# A nanobody against a DUF1107 domain-containing protein

The target was a small DUF1107 domain-containing protein, or possibly one domain of it.

Target sequence: MKIFQRYNPLQIAKYVKTLFKGRLYIKDVGAFEFDKGKVMLPRVKDKQHLSVMSEINRQVLRLQAEYN

Starting nanobody: QVQLQESGGGLVQAGDSLRLSCAASGRTISTYSMGWFRQAPGKEREFVAGIASRDGDTHYADFVKGRFTISRDNVKNTVYLQMNSLKPEDTAVYYCAAVEGDGVIHLLIFVDYWGQGTQVTVSS

Backbone model:
């Protein structure tokens, strides 16, 4: 499982689009699953996880427009 | 750290086959998704093929059309690209890439390690 020591939503979005499916962990935030090049709805629906998912997926959409 | 060394490139005729190898050192690639990319002069580097770290899932660029096969040997710490029915438009420098994770590389955006590249030239 890939571990990001720092929260960088653009870098993480690039990773998620590159590998398309898998799991990742963000230090001080927690674990996320991604599929089809985007972060999936977390099993634990706390505000931090939902906010981080939304931010990463916003960057995924931005990248999709640049690299489609 | 992982170091990647490509080999097997050369000059061939259209219709020929060629097998590229990517030997990894420093660490085992068993937890890495591996991929091949290529870059022709004056063009951007583009995705060719990817293979997952564990389950052997593969993904190919549309232009491959069944001509190339990616494979890996985790015991030998090596990734291969079997290229069949080569065309002049396949002429490029071919690069091996590694990304830590259990997915399959689809795009050239995030790469942990690159190899130095090996030249493939296909004459008509």
């Amino acid at each position: 499982m890939k571990i990001f020591q720092r929260y960088n939503p653009l870098q993480i979005a690039k990773y998620v689009k590159t590998l398309f499916k898998g799991r990742l962990y963000i230090k001080d935030v927690g674990a996320f699953e991604f599929d089809k090049g985007k972060v999936m709805l977390p099993r634990v629906k706390d505000k931090q996880h939902l906010s981080v998912m939304s931010e990463i997926n916003r960057q995924v959409l931005r990248l999709q427009a640049e690299y489609n | 750290q992982v170091q990647l060394q490509e080999s097997g490139g050369g000059l061939v005729q259209a219709g020929d086959s060629l097998r590229l190898s990517c030997a990894a050192s420093g660490r085992t690639i068993s937890t890495y998704s591996m991929g091949w990319f290529r870059q022709a002069p004056g063009k951007e580097r583009e995705f060719v093929a990817g293979i997952a770290s564990r389950d052997g899932d593969t993904h190919y660029a549309d232009f491959v059309k069944g001509r190339f096969t990616i494979s890996r040997d985790n015991v030998k710490n090596t990734v291969y690209l079997q290229m069949n029915s080569l065309k002049p438009e396949d002429t490029a420098v071919y690069y091996c890439a590694a990304v830590e994770g259990d997915g399959v590389i689809h795009l050239l955006i995030f790469v942990d390690y690159w190899g130095q590249g090996t030249q493939v030239t296909v004459s008509s």

The site comprised a helical stretch of the target (Gln11, Lys14, Tyr15, Lys17, Thr18 and Leu19), helical Leu63 and Tyr67, and the loop residues Met1, Lys2, Phe4, Phe20 and Lys21. Numbering is sequential along each chain and follows no antibody scheme. All structures and effects described here were computed, and none was confirmed by experiment.

The nanobody met this site through its third complementarity-determining loop, CDR3. Its Val99, His106, Leu107, Ile109 and Phe110 packed against the target, while Glu100, Val104, His106 and Phe110 took part in hydrogen bonds involving backbone atoms. Its Asp112 formed a salt bridge with target Lys2.

Each candidate carried mutations in the template, the best nanobody up to that point, and replaced it only if predicted to bind better.

## V99A, E100R and I105L

The predicted outcome of V99A, E100R and I105L for engagement of the target was a loss. In the template, Val99 packed against target Tyr15 and Leu19, Glu100 made a backbone hydrogen bond to Tyr15, and Ile105 grazed Thr18 and Leu19. The candidate could not be placed reliably. Reduced packing from alanine, or a new positive charge facing a lysine-rich site, may have been responsible.

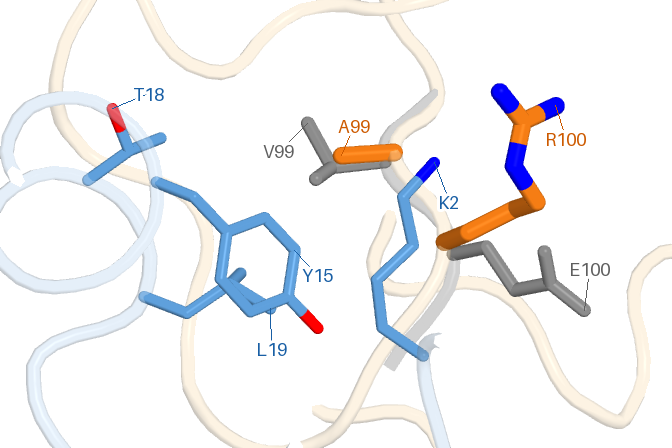
E100R and V99A overlaid on the template pose near target Tyr15 and Leu19, with old side chains gray, new ones orange and target residues blue. Each close-up shows one of several predicted models, with close polar atoms joined by dashes; the discussion ignores those that don't recur across predictions.

## H106V and L108S

In the H106V, L108S variant, the modelled interaction with the target was strengthened. Valine, like histidine, packed against target Phe20 and kept the backbone-to-backbone hydrogen bond with Thr18. Neither leucine nor serine at 108 touched the target consistently, so the contacts did not explain the gain. This candidate became the template.

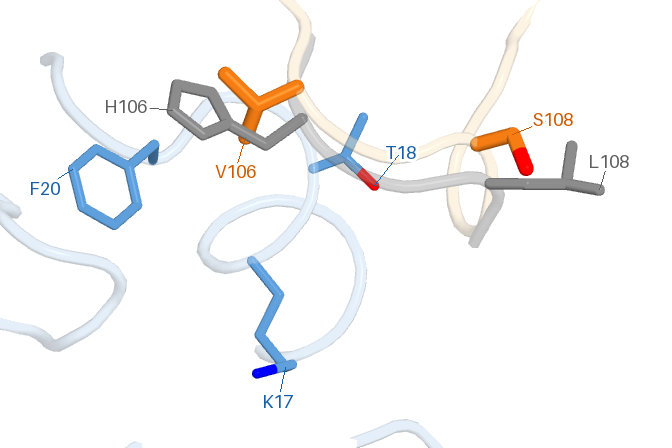
H106V and L108S with target Lys17, Thr18 and Phe20.

## D102E and G103R

Predicted affinity after D102E and G103R was sharply reduced. In the new template, Asp102 formed a salt bridge with target Arg23, and Gly103 lay lightly against Leu19 and Lys21. The candidate had no dependable binding position. Glutamate kept the charge at a longer reach, while arginine added bulk and a positive charge beside a lysine, which could have been repulsive.

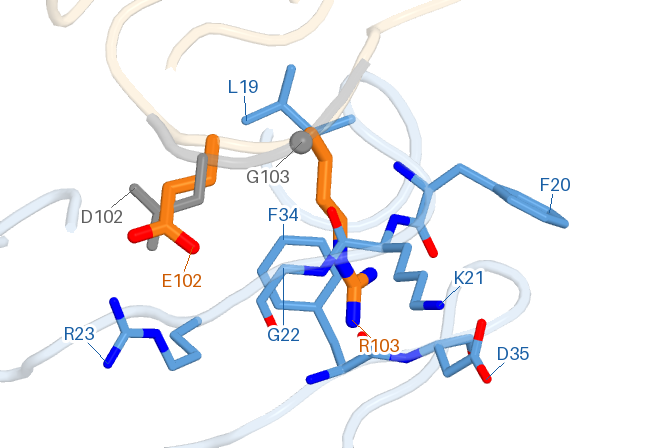
D102E and G103R overlaid on the template pose near target Leu19, Lys21 and Arg23.

## I105F, V106D and F110D

The bottom line on I105F, V106D and F110D was much poorer predicted binding, with no credible pose. Ile105 had been peripheral, but Val106 had rested on target Phe20, and Phe110 had packed among Lys2, Phe4, Gln11, Lys14, Tyr15 and Thr18. Aspartate is short and costly to strip of water, so it probably suited neither packing role, despite the nearby lysines.

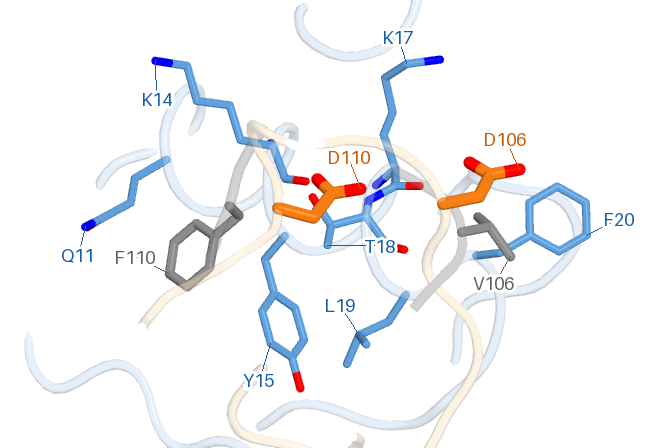
F110D and V106D overlaid on the template pose near target Lys14, Tyr15, Thr18 and Phe20.

## F110W and D112W

F110W with D112W brought a large predicted loss of engagement, and the binding geometry became uncertain. Phe110 had been surrounded by target residues, whereas Asp112 only brushed Lys2 in this template. Tryptophan preserved aromatic character at 110, but its larger ring system may not have fitted. Losing the negative charge at 112 could also have contributed.

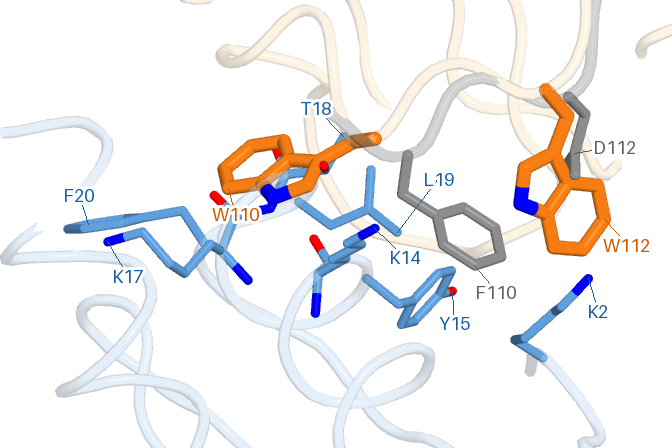
F110W and D112W overlaid on the template pose near target Lys2, Lys14 and Tyr15.

## V99Y

In the V99Y variant, the predicted interaction was greatly weakened. Valine had packed against target Tyr15 and Leu19, and with tyrosine no convincing complex emerged. Because this mutation stood alone, the loss belonged to position 99. The likely cause was too little room for an aromatic ring, either against the target or at the base of CDR3.

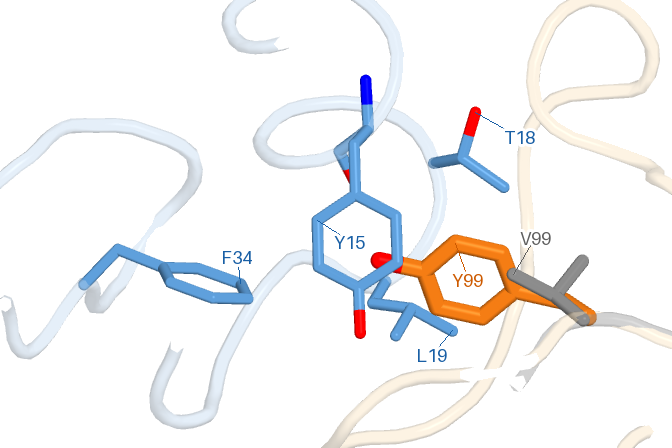
V99Y overlaid on the template pose near target Tyr15, Thr18, Leu19 and Phe34.

## T31S and I109E

Expected affinity after T31S and I109E was reduced, and the pose was unreliable. Thr31, in CDR1, had made no consistent target contact, while Ile109 had packed against target Lys14, Lys17 and Tyr67. Glutamate might seem a natural partner for lysines, but their side chains are hydrocarbon up to the charged tip. This patch may have favored nonpolar packing, although I109E was not tested alone.

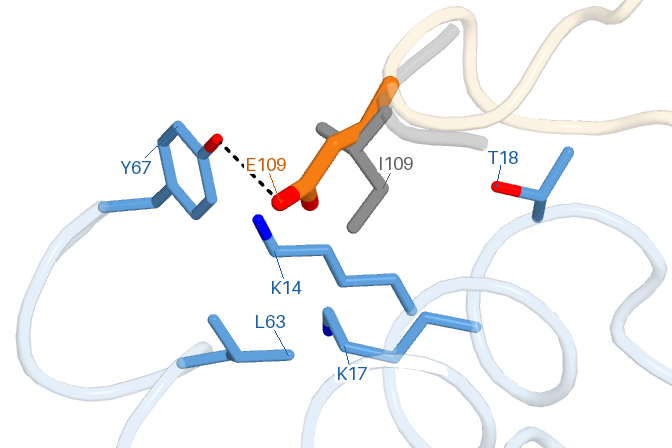
I109E with target Lys14, Lys17 and Tyr67.

## E100I and G103P

For E100I and G103P, the bottom line was far poorer modelled binding. The template's backbone hydrogen bond from Glu100 to target Tyr15, and the light contact of Gly103 with Leu19 and Lys21, gave way to an uncertain placement. Proline and the β-branched isoleucine both restrict the backbone, and either may have disturbed the shape of the loop.

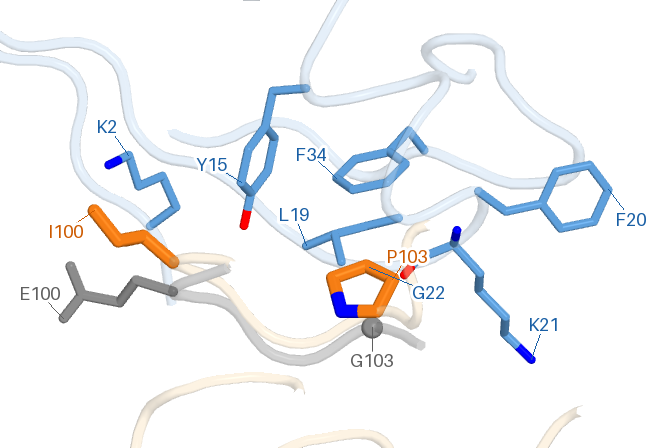
E100I and G103P overlaid on the template pose near target Tyr15, Leu19 and Lys21.

## G101N and I109V

The computed outcome of G101N and I109V was a large loss, with no trustworthy pose. Gly101 had skimmed target Tyr15 and Leu19, where an added side chain might have crowded the interface. Valine, one carbon smaller than isoleucine, also offered less surface to Lys14, Lys17 and Tyr67. The two effects could not be separated.

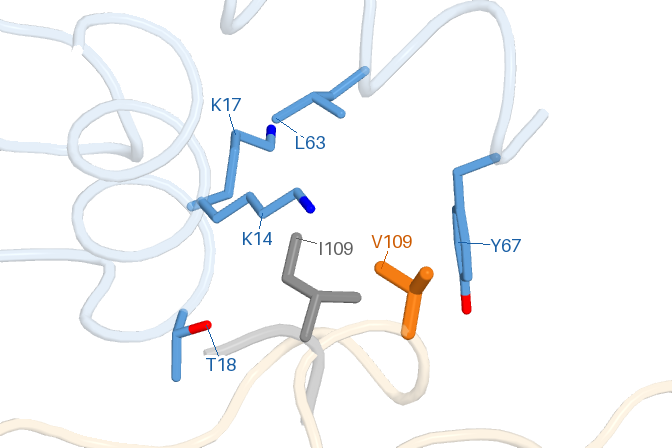
I109V with target Lys14, Lys17, Leu63 and Tyr67.

## D102W, G103A and V104M

In the D102W, G103A, V104M variant, the modelled interaction was severely weakened, and no reliable arrangement was found. Tryptophan could not reproduce the salt bridge from Asp102 to target Arg23. Gly103 and Val104 had made only glancing contacts around Leu19 and Lys21. All three side chains grew, perhaps beyond what this part of the loop could accommodate.

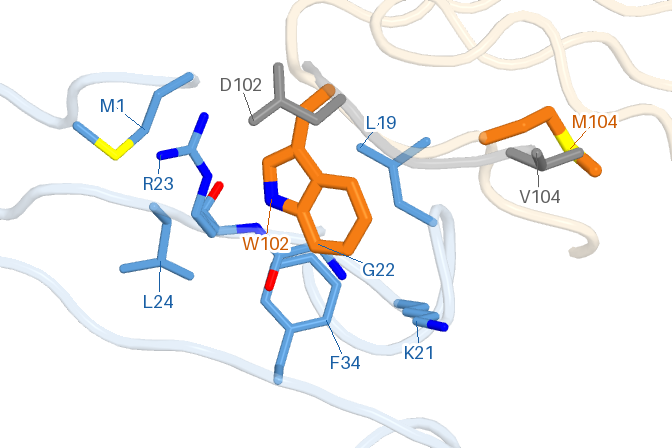
D102W and V104M overlaid on the template pose near target Leu19, Lys21 and Arg23.

## G103E

Predicted affinity after G103E alone was greatly reduced. Glycine had scarcely touched target Leu19 and Lys21, yet the candidate could not be positioned with confidence, even with a charge complementary to the lysine. Every candidate that replaced this glycine, whether with arginine, proline, alanine or glutamate, fared badly. The loop probably needed glycine's backbone freedom or its lack of bulk.

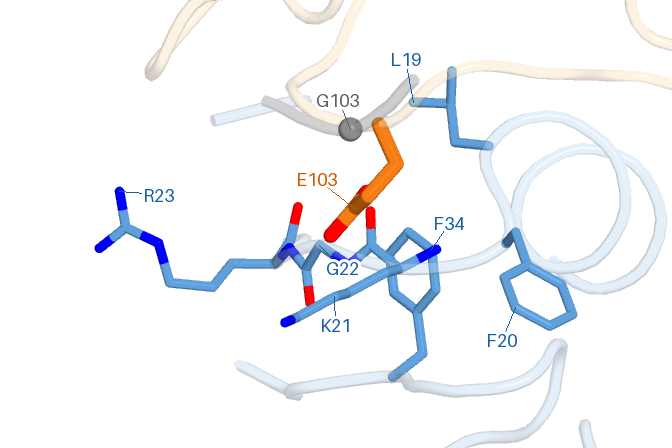
G103E overlaid on the template pose near target Leu19, Lys21 and Arg23.

## I109F

The bottom line on I109F was greatly improved predicted binding. Phenylalanine retained the packing against target Lys14, Lys17 and Tyr67, and the residue gained a backbone hydrogen bond to Thr18, although neighboring Phe110 stopped packing against that threonine. The broad ring plausibly covered the lysine chains and the tyrosine better than isoleucine had. This candidate became the template.

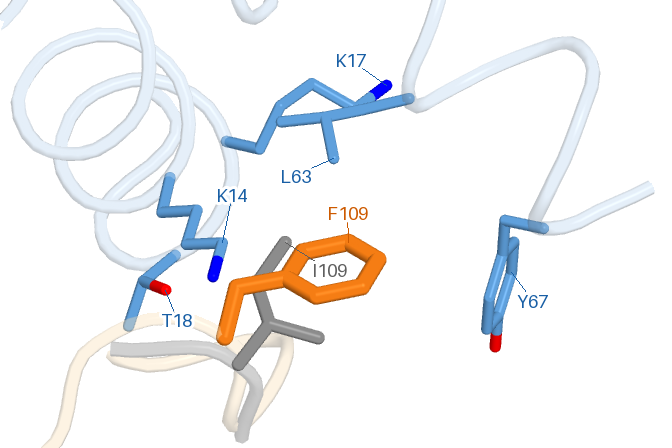
I109F with target Lys14, Lys17, Thr18, Leu63 and Tyr67.

## V106D, F109I and F110D

The predicted outcome of V106D, F109I and F110D was a heavy loss, leaving the pose undefined. The mutations removed the rings of Phe109, from target Lys14, Lys17 and Tyr67, and of Phe110, from Lys2, Phe4, Lys14 and Tyr15. They also put a charge where Val106 had met Phe20. As before, the paired aspartates seemed poor substitutes for nonpolar surface.

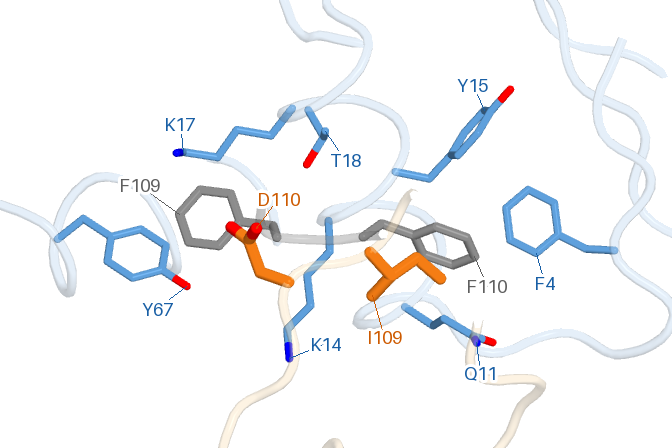
F110D and F109I with target Phe4, Lys14, Tyr15, Lys17 and Tyr67.

## T28S, V106H and L107S

In the T28S, V106H, L107S variant, the computed interaction was strengthened. Position 28 made no steady contact before or after, and the restored His106 engaged target Thr18 and Phe20 as valine had. Ser107 exchanged leucine's packing against Lys17 and Tyr67 for a hydrogen bond to the Lys17 backbone.

Elsewhere, Val104 regained a backbone-to-backbone hydrogen bond with target Leu19 and Phe109 reached Leu63, while Phe110 lost its packing against Lys2. The small serine may have let the loop settle more closely, but no single mutation could be credited. This candidate became the template.

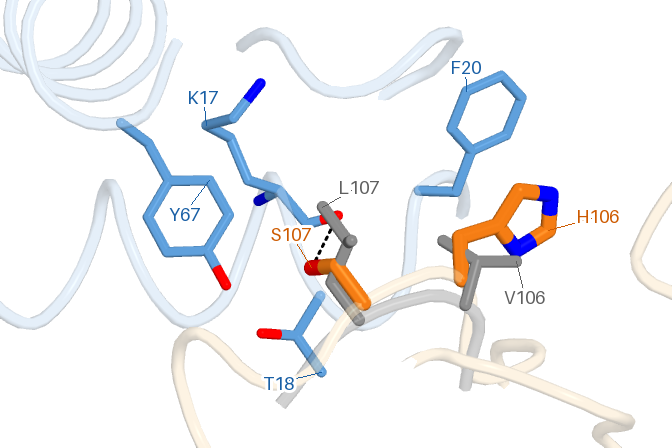
V106H and L107S with target Lys17, Thr18, Phe20 and Tyr67.

## G101A, S107D and F110Q

Modelled affinity after G101A, S107D and F110Q was sharply reduced, with no secure placement. Alanine added bulk where Gly101 had grazed target Tyr15 and Leu19. Aspartate, unlike serine, cannot ordinarily donate a side-chain hydrogen bond to a backbone such as that of Lys17. Glutamine removed the ring that had packed against Phe4, Gln11, Lys14 and Tyr15. Any of these could have mattered.

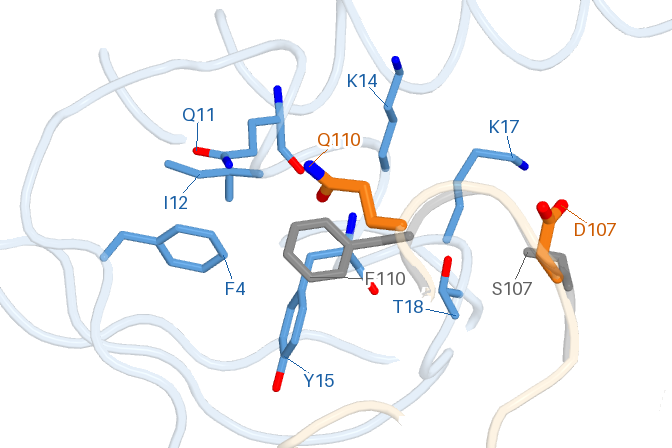
F110Q and S107D overlaid on the template pose near target Phe4, Lys14, Tyr15 and Lys17.

## H106G

The bottom line on H106G was much poorer predicted binding. Glycine kept the backbone hydrogen bond with target Thr18 but lost the packing against Phe20. The loop's contacts also shifted: Val104 switched its backbone partner from Leu19 to Phe20, Ser107 paired with the Thr18 backbone, and Asp102 formed a salt bridge with Arg23. These gains apparently could not offset the missing side chain or the added flexibility.

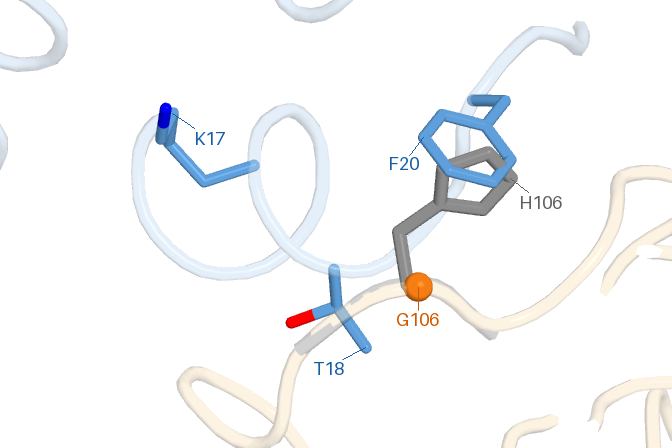
H106G with target Lys17, Thr18 and Phe20.

## F109I

The predicted outcome of F109I for engagement of the target was a loss. Isoleucine still packed against target Lys14 and Lys17, but no longer against Leu63 or Tyr67, and the residue's backbone hydrogen bond to Thr18 disappeared. New contacts with Thr18 from Ser107 and Phe110 did not compensate. The reversal supported the inference that this patch preferred the reach of an aromatic ring.

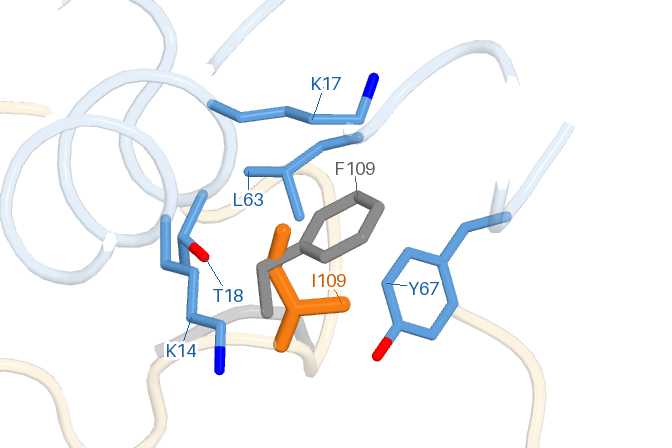
F109I with target Lys14, Lys17, Thr18, Leu63 and Tyr67.

## The final design and what the target favored

The best design carried T28S, L107S, L108S and I109F, with position 106 back at histidine. It had a confidently modelled interface and was predicted to bind far better than the starting nanobody.

Final nanobody: QVQLQESGGGLVQAGDSLRLSCAASGRSISTYSMGWFRQAPGKEREFVAGIASRDGDTHYADFVKGRFTISRDNVKNTVYLQMNSLKPEDTAVYYCAAVEGDGVIHSSFFVDYWGQGTQVTVSS

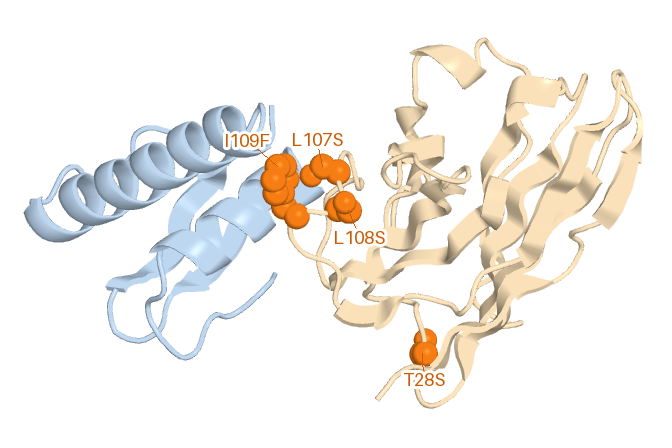
The final complex, with the target pale blue, the nanobody pale orange and side chains that differ from the start as orange spheres.

The predictions favored a CDR3 that combined nonpolar packing with backbone hydrogen bonds around target Tyr15, Thr18 and Leu19. Phenylalanine at 109, spanning target Lys14, Lys17, Leu63 and Tyr67, was the best-supported improvement. Phe110 covered target Phe4, Gln11, Lys14 and Tyr15, and every candidate that replaced it fared much worse, though always with other mutations present.

Position 106 needed a side chain against target Phe20, and either histidine or valine served. Compact Val99 suited target Tyr15 and Leu19, and Ser107 offered a small hydrogen-bonding partner for the Lys17 backbone. The predictions also favored keeping Gly103 and, less certainly, Gly101.

They argued against tyrosine at 99, glycine at 106 and, on evidence from combined mutations, acidic residues at 106, 109 or 110. Although the site was rich in lysine, it appeared to reward close packing more than added negative charge.